Designing a minibinder for a DoxX family membrane protein

How can a small protein grip a surface that is both oily and charged? The target, a DoxX family membrane protein from Mycobacteriales, presents helices whose nonpolar side chains are interspersed with arginines and lysines. A binder must cover the former while leaving the latter polar partners or access to water.

Target sequence: MLSRLSPRQLARALAGMLLTIGTLHFVAPKPFDEIIPEEIPADPRMLTYASGVAEVALGVGLLVPATRKPSAALAAALFVAVYPANINMVRLWWHKPAIYKAIALGRLPLQFPMIAAAIKVFRAS

Starting binder, 73 residues long: QEEEEEKMMLMQRIADLGAELVFVLALSDDDDDGDDGDDDEEEEEQIAFLAFVNRFQMMSMVIQYAVEQEEEQ

This is the structural model for those sequences.
């Protein structure tokens, strides 16, 4: 699927995704706060805002050819770093009706195409 | 109550705008010479897949928000 986009097109698509998701962190931080694992010894609101800043900055960095390679590497790392929160959402919703569990579980596999896209951009830049 | 609905609508508008932004940025690459144009549909399908992934992730956050509001009651 992703192998047919040029690395430049893929970087620009990832930038749009990161800018959008990063902006959402500031508009509605509460859902992001609530899935952060309690095992992480940091203020969830600060983590949400920090990741939002990082996502917007990486989106901009992917749009600029000079910063695209390091931004792609950091975007891949960011996508991996948010995986514990997505797993935690599955844990938090495990006792809910099946439709809610399916939504939480569906988020996990969709992270892999995003990671793969970021790695492809990194290697081609 | 009305504030929560407005926030959910704002989140949905941001999700829709995000899908459009993905399409605009990916398709506006001017380095494409546009040769015999036999692959444009596959390219658009890949971009649509990424836009779908983005929208699914954002809509799951809207659903999360709604669920958390119910539990706070």
């Amino acid at each position: 699927m992703l192998s047919r986009l040029s690395p430049r097109q893929l970087a620009r698509a990832l930038a749009g995704m990161l800018l959008t998701i990063g902006t959402l962190h500031f508009v509605a931080p509460k859902p992001f706060d609530e899935i952060i694992p309690e095992e992480i010894p940091a203020d969830p609101r600060m983590l949400t805002y920090a990741s939002g800043v990082a996502e917007v900055a990486l989106g901009v960095g992917l749009l600029v050819p000079a910063t695209r390679k390091p931004s792609a590497a950091l975007a891949a790392a960011l996508f991996v770093a948010v995986y514990p929160a997505n797993i935690n959402m599955v844990r938090l919703w495990w006792h809910k009706p099946a439709i809610y569990k399916a939504i939480a579980l569906g988020r996990l596999p969709l992270q892999f195409p995003m990671i793969a896209a970021a790695i492809k951009v990194f290697r081609a830049s | 109550q009305e504030e929560e609905e407005e926030k959910m609508m704002l989140m949905q508008r941001i999700a829709d705008l995000g899908a459009e932004l993905v399409f605009v940025l990916a398709l506006s690459d001017d380095d494409d010479d546009g040769d015999d144009g036999d692959d444009d549909e596959e390219e658009e399908e890949q971009i649509a897949f990424l836009a779908f992934v983005n929208r699914f992730q954002m809509m799951s956050m809207v659903i999360q928000y709604a669920v958390e509001q119910e539990e706070e009651q």

All structures and outcomes here are computed predictions, with no measurement behind them. Each variant carries swaps in the binder and is compared with the parent, the best design so far.

1. Is S60T predicted to raise, lower or preserve binding? Result: Lower it. The swap adds a methyl group beside a hydroxyl in the binder's second helix. Neither design can be placed reliably on the target, so contacts offer no explanation. The starting design remains the parent.

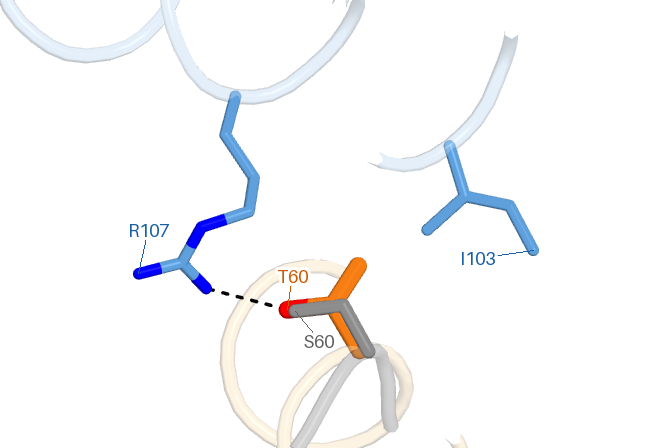
S60T near target I103 and R107, with the old side chain gray, the new one orange and target residues blue. The close-ups each come from a single predicted structure, whose polar contacts are dashed; the text goes by what most predictions agree on, which may be fewer bonds.

2. Should V22S bind better than the parent, worse or the same? Result: Worse, by prediction. A nonpolar side chain in the binder's first helix becomes small and polar. The binding geometry stays uncertain, leaving the cause open, and V22 is kept.

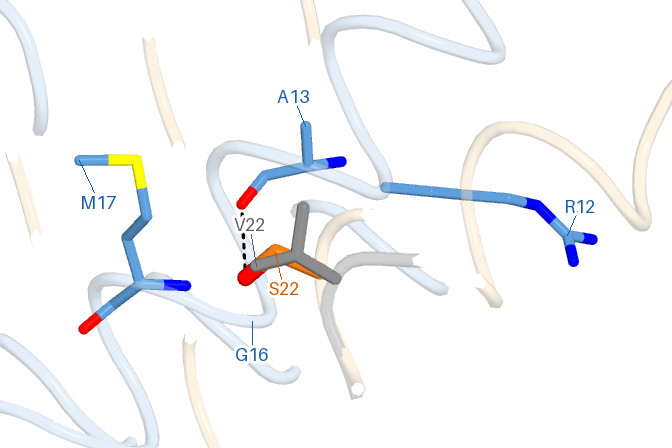
V22S beside target R12, A13, G16 and M17.

3. Should we expect V22F+E72Q to bind worse than the parent? Result: Yes, it is predicted to be worse. The first helix gains an aromatic ring and the second loses a charge. Without a dependable complex, neither swap can be singled out, and both are dropped.

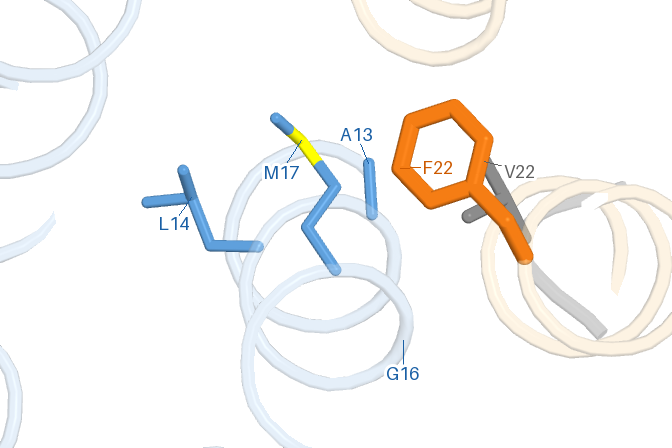
V22F beside target A13, L14, G16 and M17.

4. What does M58I do to predicted affinity? Result: Leaves it about unchanged. The isoleucine, in the second helix, rests against target T20 and L24, whereas the parent has no settled placement. That brings no clear advantage, so M58 stays.

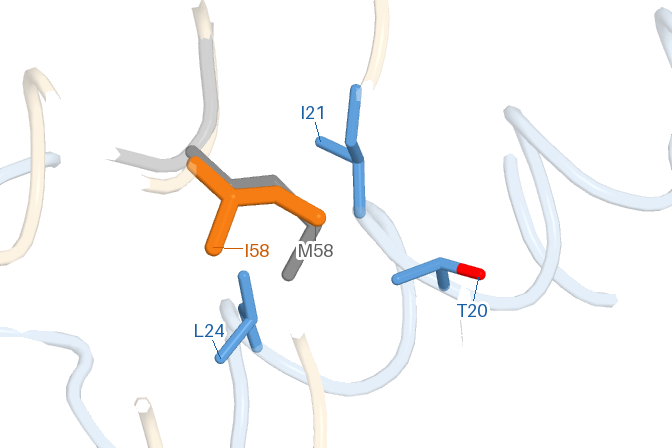
M58I near target T20, I21 and L24.

5. Does S28N+D29T raise, lower or preserve modelled binding? Result: Raises it. The binder now has a defined placement, with its loop making a backbone hydrogen bond from N28 to target R12 and setting T29 against target Q9. The neutral threonine may suit an otherwise very acidic loop, but neither swap is tested alone. This variant becomes the parent.

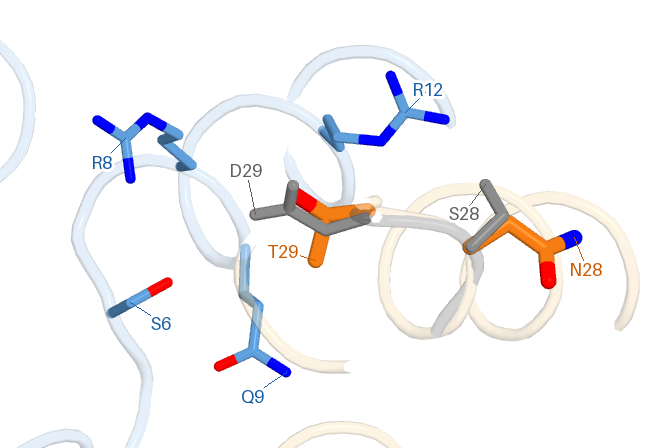
S28N+D29T near target S6, R8, Q9 and R12.

6. Is L25Y+E43N expected to bind better, worse or the same? Result: Far worse. In the parent, first-helix L25 lies against target R12 and L63 and makes a backbone hydrogen bond to that arginine, while second-helix E43 grazes target R4, L5 and Q9. The variant loses its reliable placement and is dropped. Tyrosine may be too bulky, although either swap could be responsible.

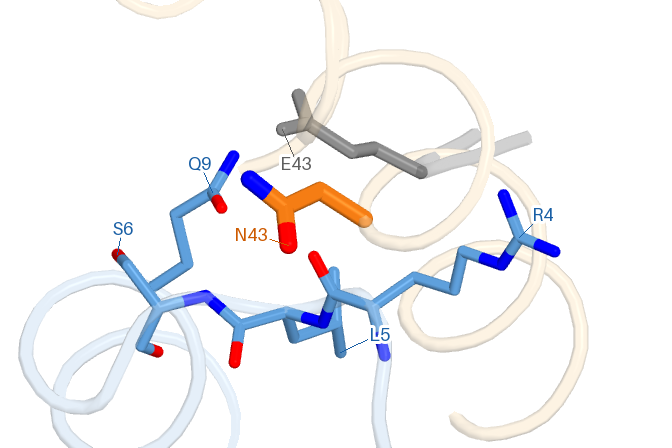
E43N overlaid on the parent's pose, near target R4, L5, S6 and Q9.

7. Should V53I bind worse than the parent? Result: No, it is predicted to bind far better. V53, in the second helix, contacts target M17, L110 and M114. Isoleucine keeps these and reaches target P113, its extra carbon probably filling the nonpolar patch more completely. Binder E43 also settles against target R4. V53I is carried forward.

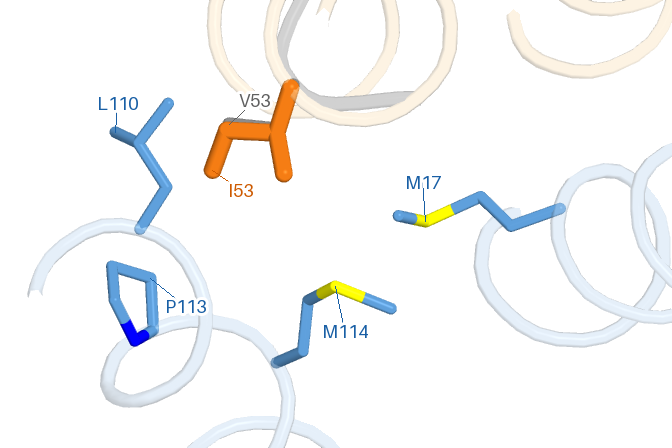
V53I among target M17, L110, P113 and M114.

8. What does I47R do to computed affinity? Result: Lowers it sharply. Second-helix I47 leans on target L5, and with arginine no convincing complex forms. A long, positive side chain is probably a poor partner for leucine, especially on an arginine-rich stretch of the target. I47 stays.

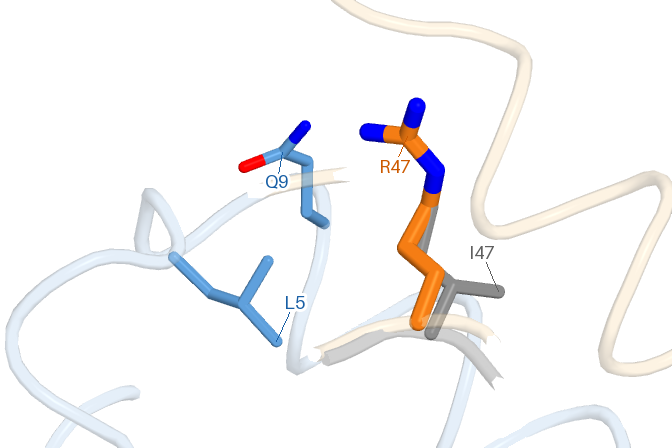
I47R near target L5 and Q9.

9. Is V67I predicted to raise, lower or preserve binding? Result: Raise it. Late in the second helix, V67 only brushes target K96 and Y100. Isoleucine sits against both and against target W93, suggesting that the added reach buries more aromatic surface. Elsewhere, binder E43 trades contact with target R4 for a hydrogen bond to target Q9, binder Q46 loses its hydrogen bond to the target L5 backbone, and binder Q64 loses packing against target W93. This is the new parent.

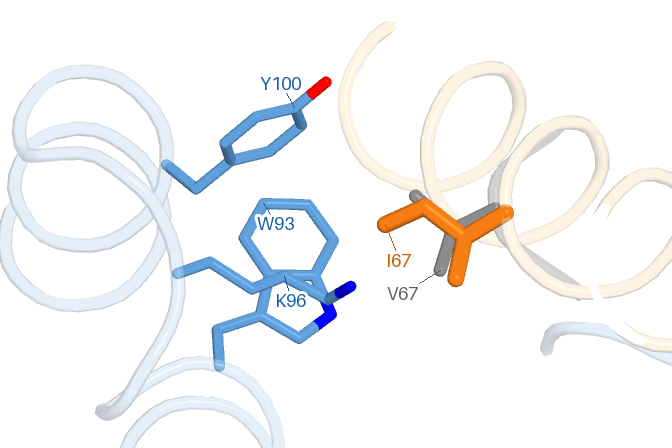
V67I beside target W93, K96 and Y100.

10. Should M11A+L25A bind better, worse or the same? Result: Far worse, as modelled. In the first helix, M11 covers target L24 and A28, and L25 engages target R12. With both cut back to alanine, the binder finds no reliable seat. Lost packing is a likely cause, though the blame cannot be divided. The parent stands.

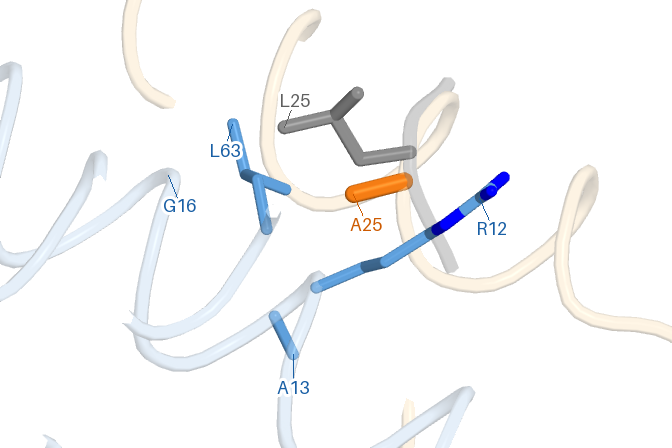
L25A near target R12, A13, G16 and L63.

11. Should we expect E43I to bind worse? Result: No, about the same. The hydrogen bond to target Q9 gives way to packing against target R4 and L5. Binder Q46 regains its bond to the target L5 backbone, while binder A26 loses its backbone bond to target Q9. These and other shifts appear to cancel, and E43 stays.

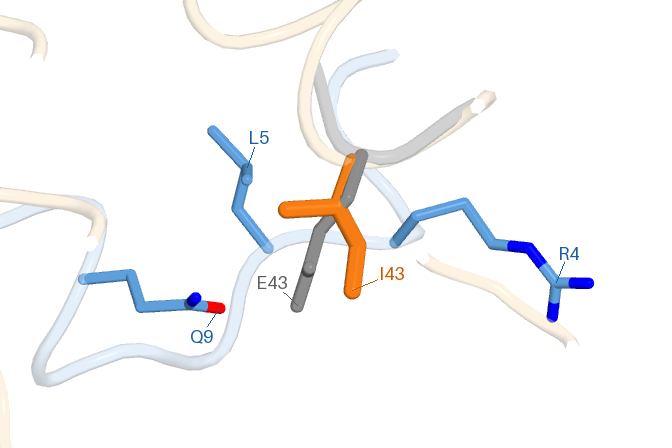
E43I near target R4, L5 and Q9.

12. What does F56Y+S60T do to predicted affinity? Result: Leaves it much as it was. In the second helix, tyrosine retains phenylalanine's contacts with target I103, G106, R107 and L110 and adds a hydrogen bond to the I103 backbone. Threonine keeps serine's hydrogen bond to target R107 and also presses against it and target M89. The added contacts yield no evident gain, and neither swap is kept.

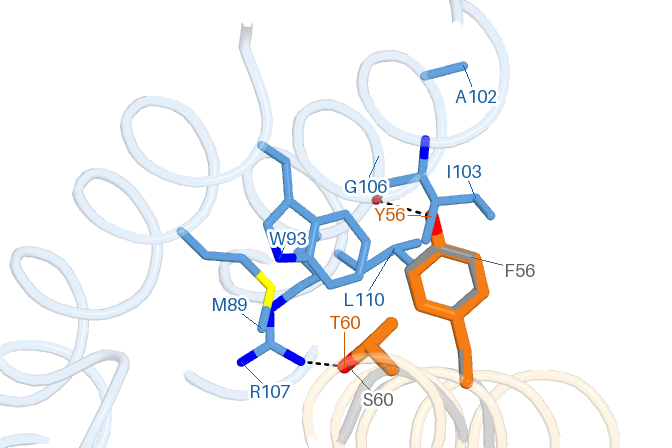
F56Y+S60T among target residues including M89, I103, G106, R107 and L110.

13. Does S60T+E68I raise, lower or preserve computed binding? Result: Roughly preserves it. Binder T60 again bonds to target R107. Near the second helix's end, E68 touches target K30 and the like-charged E34, and isoleucine keeps both contacts while adding target P31. Removing the charge may relieve repulsion but also forfeit attraction to the lysine. The parent is unchanged.

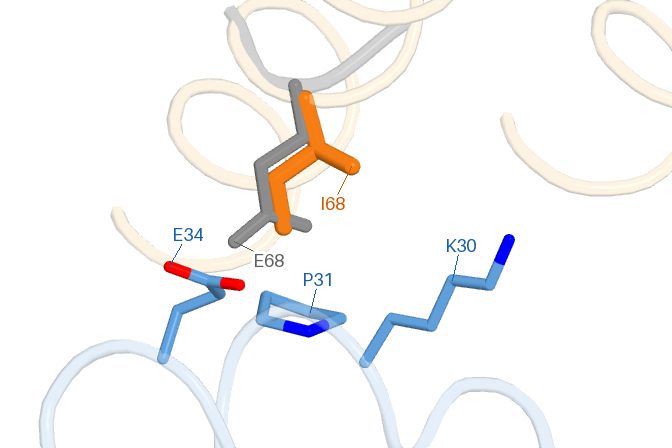
E68I beside target K30, P31 and E34.

14. Is M58A expected to bind better, worse or the same? Result: About the same. Methionine lies across target T20, I21 and L24, whereas alanine only skims the last two. Binder I14 and N54 pick up packing against target L24 and T20 respectively, which may compensate. M58 is retained.

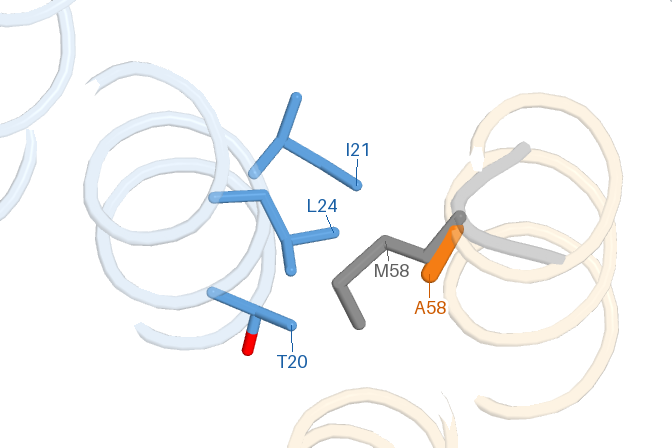
M58A near target T20, I21 and L24.

15. Should L21Y bind worse than the parent? Result: Yes, it is predicted to be far worse. First-helix L21 rests on target G16, and the variant has no dependable placement. Glycine lets helices approach closely, so a large ring may push them apart. L21 stays.

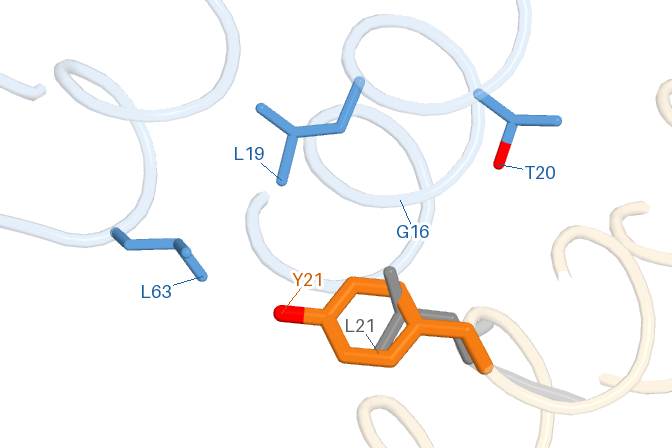
L21Y near target G16, L19, T20 and L63.

16. What does I47T+E68Q do to modelled affinity? Result: Lowers it greatly. Threonine scarcely reaches target L5, and glutamine keeps contact with target E34 but not K30. Binder K7 also loses its hold on target V27, though binder E71 gains a salt bridge to target K96. Since I47R fares badly and variant 13 tolerates an uncharged position 68, I47T is the likelier cause, but it is not isolated. Both swaps are dropped.

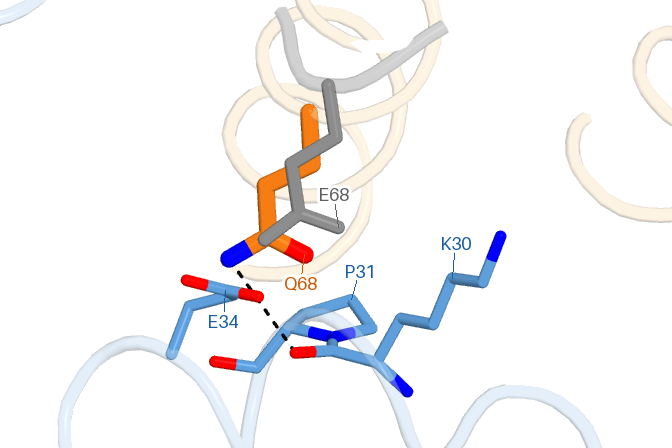
E68Q beside target K30, P31 and E34.

17. Is E43Y predicted to raise, lower or preserve binding? Result: Lower it steeply. The parent's glutamate hydrogen-bonds to target Q9, while the variant cannot be positioned with any certainty. E43I gives up the same bond and charge without evident cost, so tyrosine's size or shape is the more plausible problem. E43 stays.

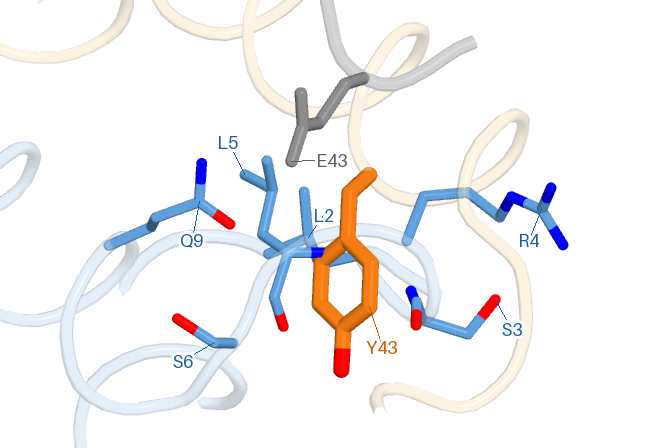
E43Y overlaid on the parent's pose, near target residues including R4, L5 and Q9.

18. Should E68L bind better, worse or the same? Result: About the same, by prediction. Leucine keeps the contacts with target K30 and E34, adds target P31 and removes the meeting of like charges. As with isoleucine, what is gained may be offset by lost attraction to the lysine. The parent stands.

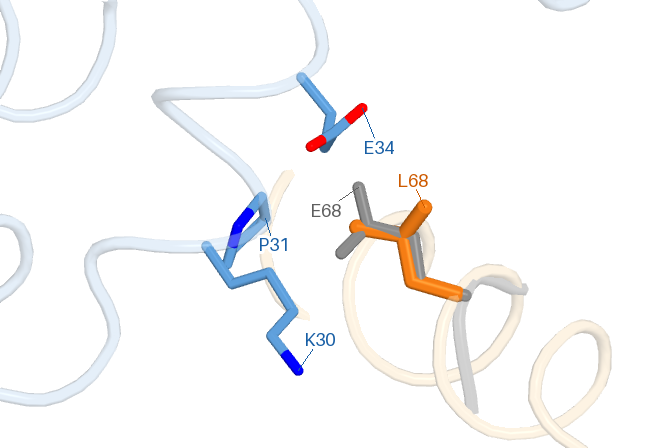
E68L beside target K30, P31 and E34.

The best design is variant 9, which carries S28N+D29T+V53I+V67I. It is predicted to bind far better than the start, with a confidently modelled interface.

Final sequence: QEEEEEKMMLMQRIADLGAELVFVLALNTDDDDGDDGDDDEEEEEQIAFLAFINRFQMMSMVIQYAIEQEEEQ

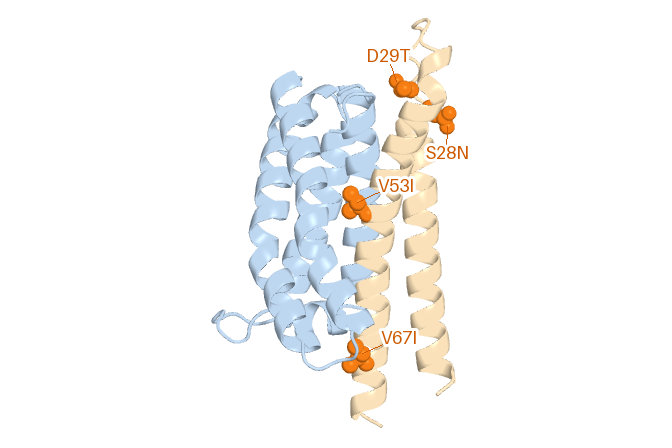
The whole final complex, with the target pale blue, the binder pale orange and side chains that differ from the start as orange spheres.

What does this target want from a binder? The predictions favor closely fitted aliphatic side chains, most clearly binder I53 against target M17, L110, P113 and M114, and binder I67 against target W93, K96 and Y100. They also favor keeping binder I47 against target L5, binder L21 and V22 around target G16, and binder M11 and L25, whose separate contributions are unresolved.

At the polar edge, they favor the neutral binder loop pair N28 and T29, which in the final model hydrogen-bond to target R12 and R8 respectively. That model also pairs binder D31 with target R8, binder D39 and E42 with target R4, and binder Q57 with target R107 and Q111, although no swap tests these.

The predictions argue against tyrosine at binder positions 21 and 43, arginine at 47, and trimming 11 and 25 together. Binder positions 58 and 68 accept the aliphatic replacements tried without clear benefit, a reminder that an extra contact need not improve predicted binding.